Substitutions in an antibody Fv against a Flavobacterium ABM domain protein

The starting design was an antibody Fv that sat across a helical face and a neighbouring loop of an ABM domain-containing protein from Flavobacterium. All structures and outcomes here are computed predictions, and none was measured in the lab.

Target: MAIVIKFKHSNFTETKYLEAIKKLQDAGQGNPKGRSYHVCYGNNNEVDILDVWESMEDFEAFGEILIPILNSMEVKLGVPDIQNIFGIIKGY

Starting design: VH: EVQLVESGGGLVQPGRSLRLSCAASGFTLSSYVTHWVRQAPGKGLEWVSGIFKSGNYADYADSVKGRFTISRDNAKNSLYLQMNSLRAEDTALYYCAKAEGTPGTLGYYFDYWGQGTLVTVSS VL: DIQMTQSPSSLSASVGDRVTITCRASQSIDRLLNWFQHKPGKAPKLLIYGASSLYSGVPSRFSGSGSGTDFTLTISSLQPEDFATYYCQQYDQTLRRTFGQGTKLEIK

This is the structural model for those sequences.
Amino acid sequence: MAIVIKFKHSNFTETKYLEAIKKLQDAGQGNPKGRSYHVCYGNNNEVDILDVWESMEDFEAFGEILIPILNSMEVKLGVPDIQNIFGIIKGY
Amino acid sequence: EVQLVESGGGLVQPGRSLRLSCAASGFTLSSYVTHWVRQAPGKGLEWVSGIFKSGNYADYADSVKGRFTISRDNAKNSLYLQMNSLRAEDTALYYCAKAEGTPGTLGYYFDYWGQGTLVTVSS
Amino acid sequence: DIQMTQSPSSLSASVGDRVTITCRASQSIDRLLNWFQHKPGKAPKLLIYGASSLYSGVPSRFSGSGSGTDFTLTISSLQPEDFATYYCQQYDQTLRRTFGQGTKLEIK
């Protein structure tokens, strides 16, 4: 069952987000297995994340790579809000 | 049956090294986050170290960082704790523990522990 | 790091009593807290996970509650096998964990 995950991290700026994306890309995880959608939103000083994952297993595997990266930037990791997806309707 | 069996404890002088082993049976160790936890005589439980499922990242309590190294041998289905530069305050019963679930979610917990191996650091 | 403070440090009670043990976090941890029972000569045993969920095989006389900084473990009617030391443990997305200092529950 596909899941939607929302994160509200603390001390997580747009600059830190872009740095994290670069570090993920350098580790071969710019497009991780099982993440079908990724949105970073908010304002420059405090961004939030919305992800769509195919499974908890894929999410967990990615987390083991991401968590040390965010921790090294002194981002305080938020508790993920995880919900089942009952349907997706694509725009455009 | 899920089992975790620690070994390698003993009496050792300060400044020396020991390597603890934790043999897992009934499950594949590398499919779970695993940890070392210790209890000094007359004291409570203290987290020592943990390693992610991938084995690519490990972390340590400040009191042991730089002296202890957690590692895993998937072929032997075993977790290790290399303890260097041992101090009297490292005297404790050392447990290995298996975690279930995803770190940071409500379903994350240590569901199985070994019986522990005693390390005594004394002159 | 987050500090976890348990109260009381020790407690005497009789079989059949209702017992309450508390755990306070130095900052909000949502519901990311587990409770363990530890008896001499045995491995620690999980009782409650996610602040309030009863682990499989644990008697229903055990319950947990709380969110944020204040958490409670309740034993509704003590049995002889419940005399032990109880620990709360906080967790987060990282590998790091903090246990409370423990509450020793003794027979009166």

Numbering is sequential along each chain; binder residues are marked VH or VL. In CDR-H2, VH F52 lay against target E64, I67 and P68, VH K53 formed a salt bridge with E60, VH S54 hydrogen-bonded to E64, and VH Y57 rested on P68. VH T102 in CDR-H3 hydrogen-bonded to E60. At the target's loop, VL D30 and L32 covered V79, while VL Q93 touched L77, the G78 backbone and helical I67.

The first variant combined VH K53Y, VH S54T and VL T94R, and scored far below the start. No reliable pose emerged. Tyrosine could not reproduce the salt bridge to target E60, a plausible cost, but the three substitutions could not be separated.

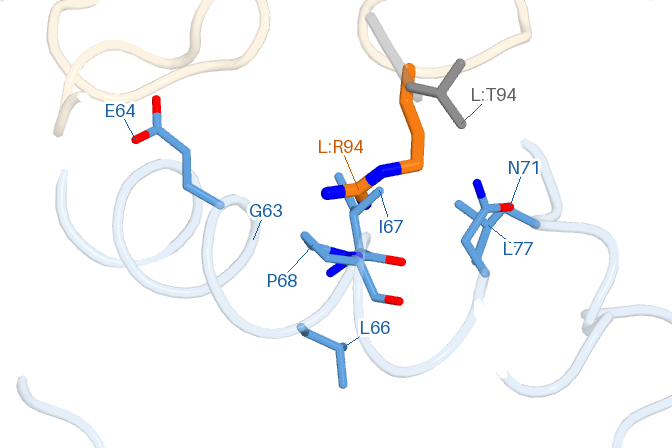
VL T94R overlaid on the earlier pose near target I67, N71 and L77, with the old side chain gray, the new one orange and the target blue. Throughout, dashed lines are the polar contacts of just the one model drawn; the description keeps to bonds found in a majority of the models.

VH T102F scored above the start and became the current lead. Threonine's hydrogen bond to target E60 gave way to a ring lying across E60, G63, E64 and I67. Glycine leaves a flat patch on a helix, which probably suited the ring. Elsewhere, VH T105 and L106 reached target P80 and V79, and VL D92 gained a salt bridge to K76, although VL Q93 lost its loop contacts.

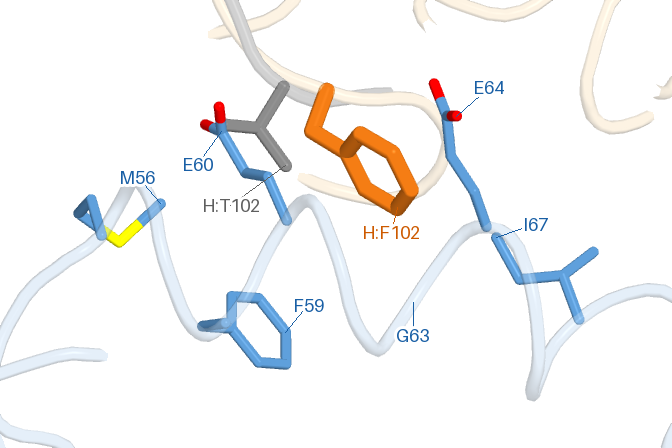
VH T102F beside target E60, G63, E64 and I67.

Next came VH G101W with VL L32F and T94I, which scored far below the current lead. The model could not place this variant confidently. All three side chains grew, most drastically where glycine had only grazed target E60, so crowding was one possible cause.

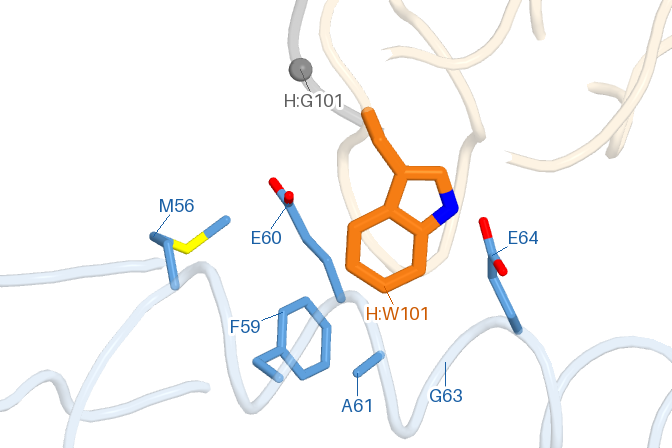
VH G101W overlaid on the earlier pose near target M56, F59 and E60.

VH G101K alone also scored below the current lead. Lysine might have paired with target E60, but it merely brushed M56, and the Fv adopted a different pose. Both variants at this position suggested that CDR-H3 needed glycine's small size or backbone freedom.

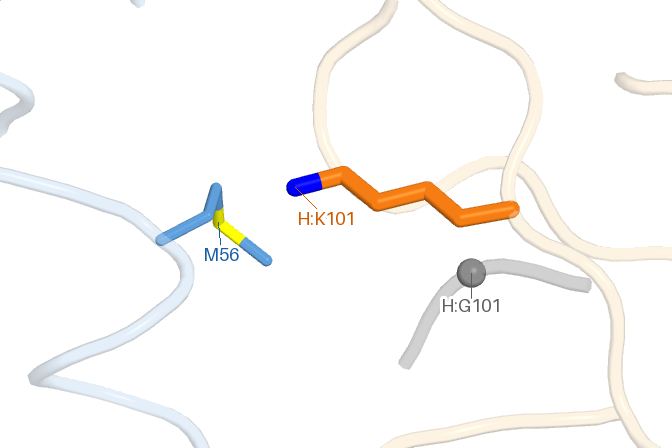
VH G101K near target M56, with the earlier binder overlaid on the new pose.

With VH K53N, the design scored far below the current lead. Lysine had paired with target E60 and contacted E64; with asparagine there was no dependable pose. This single substitution pointed to the value of a long, positive side chain beside two glutamates.

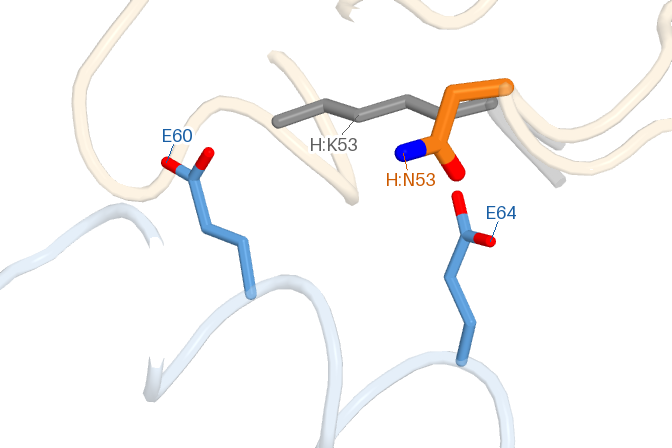
VH K53N overlaid on the earlier pose beside target E60 and E64.

A variant carrying VH G104L, VL L32Y and VL T94S scored above the current lead and replaced it. Glycine had skimmed the target's loop, whereas leucine nestled against F59 and I67, a natural hydrophobic match. VL Y32 still covered V79, and VL S94 remained peripheral. VL Q93 returned to L77, adding a backbone hydrogen bond, while VH K53 lost its packing on E64. The leucine offered the clearest explanation, but was never tested alone.

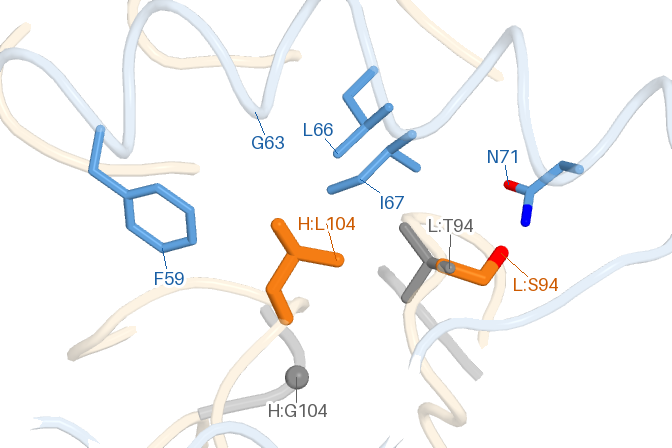
VH G104L and VL T94S near target F59, I67 and N71.

The CDR-H1 pair VH S31K and V33I scored above the current lead, and both were carried forward. Position 31 had no stable target contact before or after, and the isoleucine only just reached E64. The contacts did not explain the gain, though extra positive charge near an acidic helix may have helped.

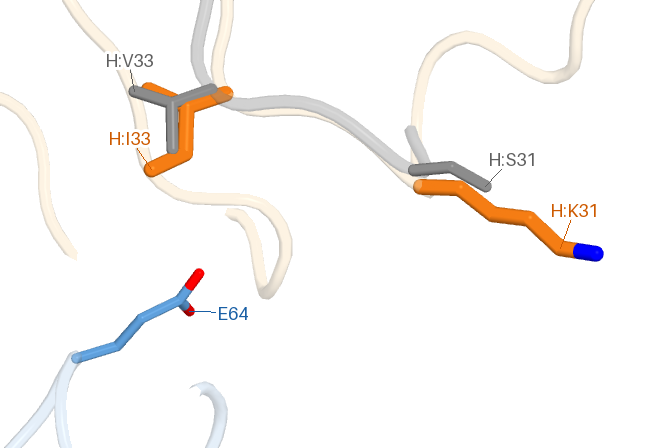
VH V33I and S31K with target E64.

VH F102Y together with VL R31L scored far below the current lead. Tyrosine kept the ring's contacts and added hydrogen bonds to the backbone of target E60 and E64, while VL 31 lost its faint touch on V79. Burying a hydroxyl or removing a positive charge could have been costly; either way, extra hydrogen bonds did not ensure a better design.

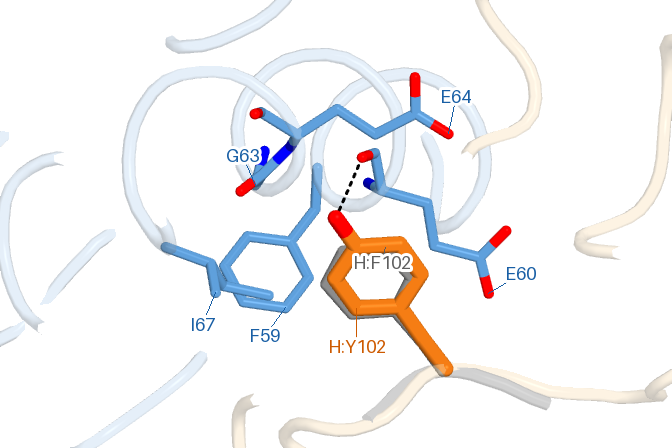
VH F102Y against target E60, G63, E64 and I67.

The variant with VH Y57L, VH L104G and VL Y32S scored far below the current lead. It had no convincing pose. The original side chains had covered target P68, F59 and I67, and V79, respectively, so shrinking all three probably removed too much packing across the site.

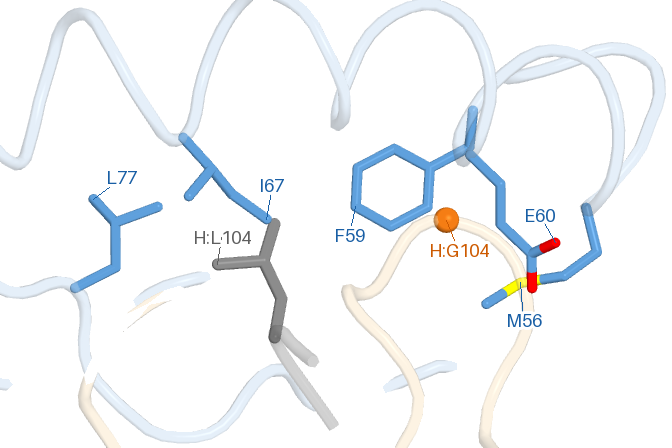
VH L104G overlaid on the earlier pose near target F59, I67 and L77.

On its own, VH F52Y scored below the current lead. Phenylalanine had touched target E64, I67 and P68, but tyrosine kept only E64. VH Y57 also slid from P68 to I65, and VH P103 lost contact with I67. The added hydroxyl apparently fitted poorly against this nonpolar patch and displaced its neighbours.

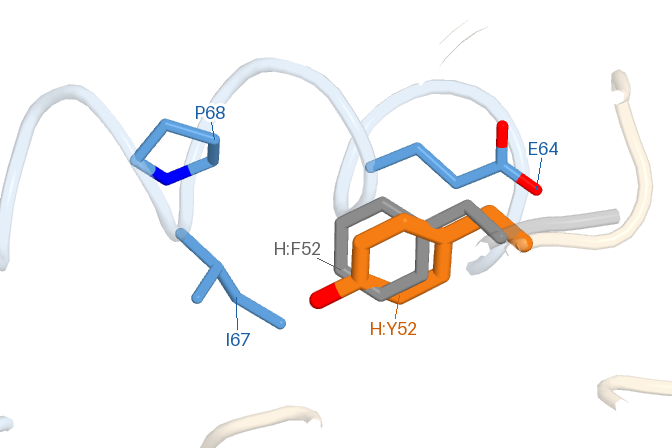
VH F52Y beside target E64, I67 and P68.

VL D92N left the design scoring far below the current lead. The salt bridge to target K76 became a hydrogen bond, and VL Q93 let go of L77. Because asparagine is almost the same shape as aspartate, the missing charge was the likely reason.

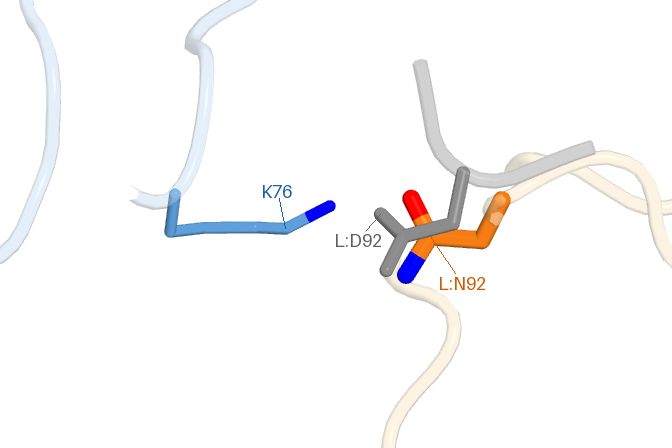
VL D92N beside target K76.

Combining VH I33A with VL Q93R and S94T gave a variant that scored below the current lead. Arginine kept the hydrogen bond to the target L77 backbone, but lay against K76, bringing two positive charges together. Alanine no longer reached E64, threonine stayed peripheral, and VH L104 lost F59. Repulsion was a reasonable suspect, although it was not isolated.

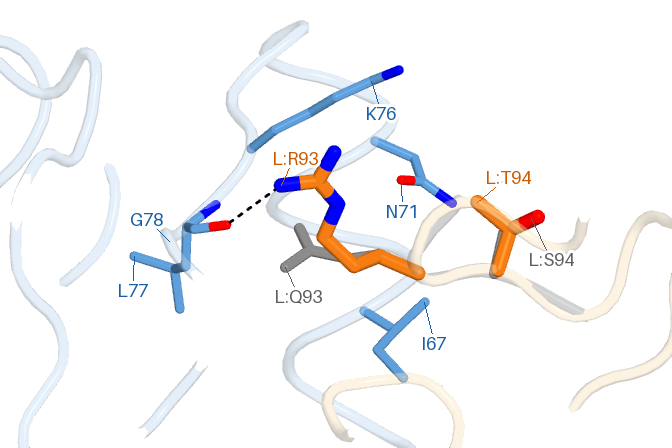
VL Q93R and S94T near target N71, K76 and L77.

When VH L106T was paired with VL Y32W, the result scored far below the current lead. Both positions still rested on target V79, so the contacts gave no clear reason. Threonine offers less hydrophobic surface than leucine, and tryptophan may have been too bulky around a small valine.

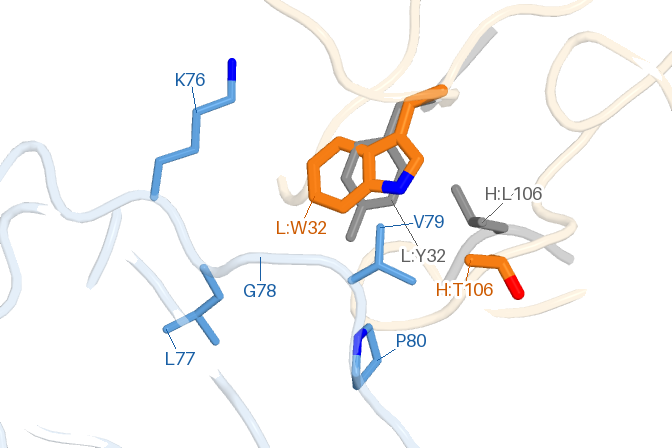
VL Y32W and VH L106T around target V79 and P80.

The single substitution VL D92T scored far below the current lead. Threonine made no lasting target contact, so the K76 salt bridge vanished. CDR-H3 rearranged too: VH L104 left F59 and gained L77 and P80, VH P103 lost I67, and VH L106 lost V79. Together with the asparagine result, this suggested that the charge pair helped position the whole Fv.

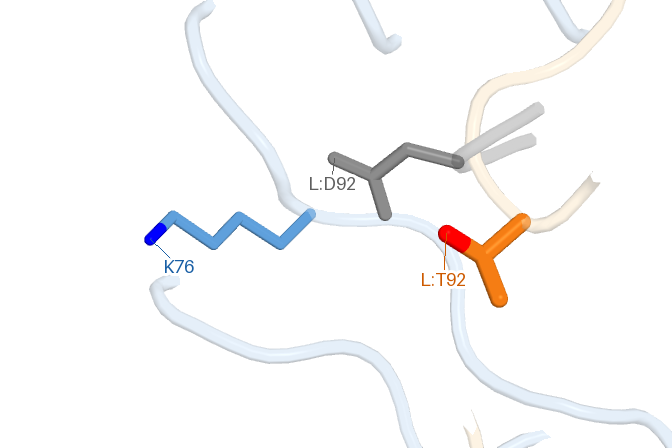
VL D92T near target K76.

A variant with VH K53S, VH F102Q and VL R31Q scored far below the current lead. Serine hydrogen-bonded to target E64 but gave up the E60 salt bridge. VH Q102 touched only E60, leaving the rest of the ring's patch, and VL Q31 lost the light contact with V79. These losses agreed with earlier results, though their separate costs were unknown.

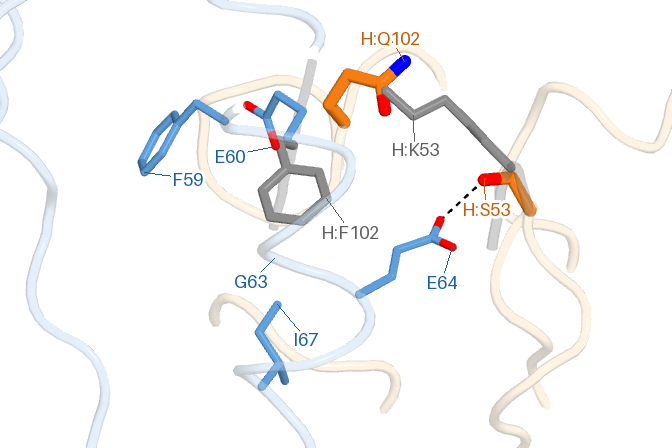
VH F102Q and K53S near target E60, G63, E64 and I67.

The best design overall carried VH S31K, V33I, T102F and G104L, plus VL L32Y and T94S. It scored far above the start, with a confidently predicted interface.

Final design: VH: EVQLVESGGGLVQPGRSLRLSCAASGFTLSKYITHWVRQAPGKGLEWVSGIFKSGNYADYADSVKGRFTISRDNAKNSLYLQMNSLRAEDTALYYCAKAEGFPLTLGYYFDYWGQGTLVTVSS VL: DIQMTQSPSSLSASVGDRVTITCRASQSIDRYLNWFQHKPGKAPKLLIYGASSLYSGVPSRFSGSGSGTDFTLTISSLQPEDFATYYCQQYDQSLRRTFGQGTKLEIK

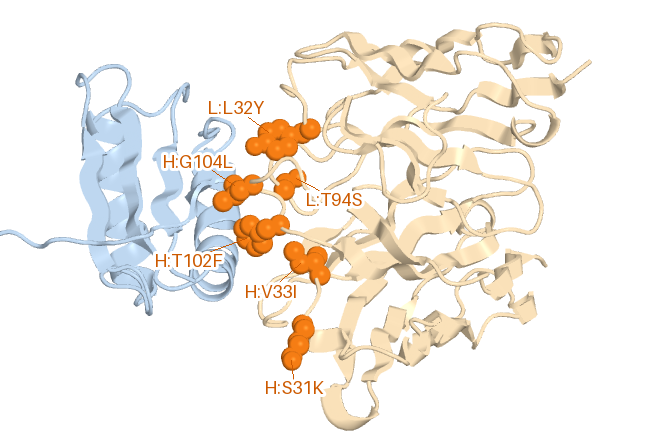
The final complex, with the target pale blue, the binder pale orange and the substituted side chains as orange spheres.

Against this target, the predictions favored a hydrophobic centre flanked by two salt bridges. On the helix, they favored phenylalanine at VH 102 over target G63 and at VH 52 against I67 and P68, supported by VH Y57, P103 and L104, the last reaching F59. The preferred charges were lysine at VH 53 for target E60 and aspartate at VL 92 for K76. VH S54 and VL Q93 supplied hydrogen bonds to E64 and the L77 backbone, while VH L106, VL Y32 and VL D30 surrounded V79.

The predictions argued against neutralizing either salt bridge, enlarging VH G101 or adding a hydroxyl to VH F52. With less certainty, because these came in combinations, they also disfavored polar replacements for VH F102, a positive charge beside target K76, and shrinking the side chains that covered F59, P68 and V79.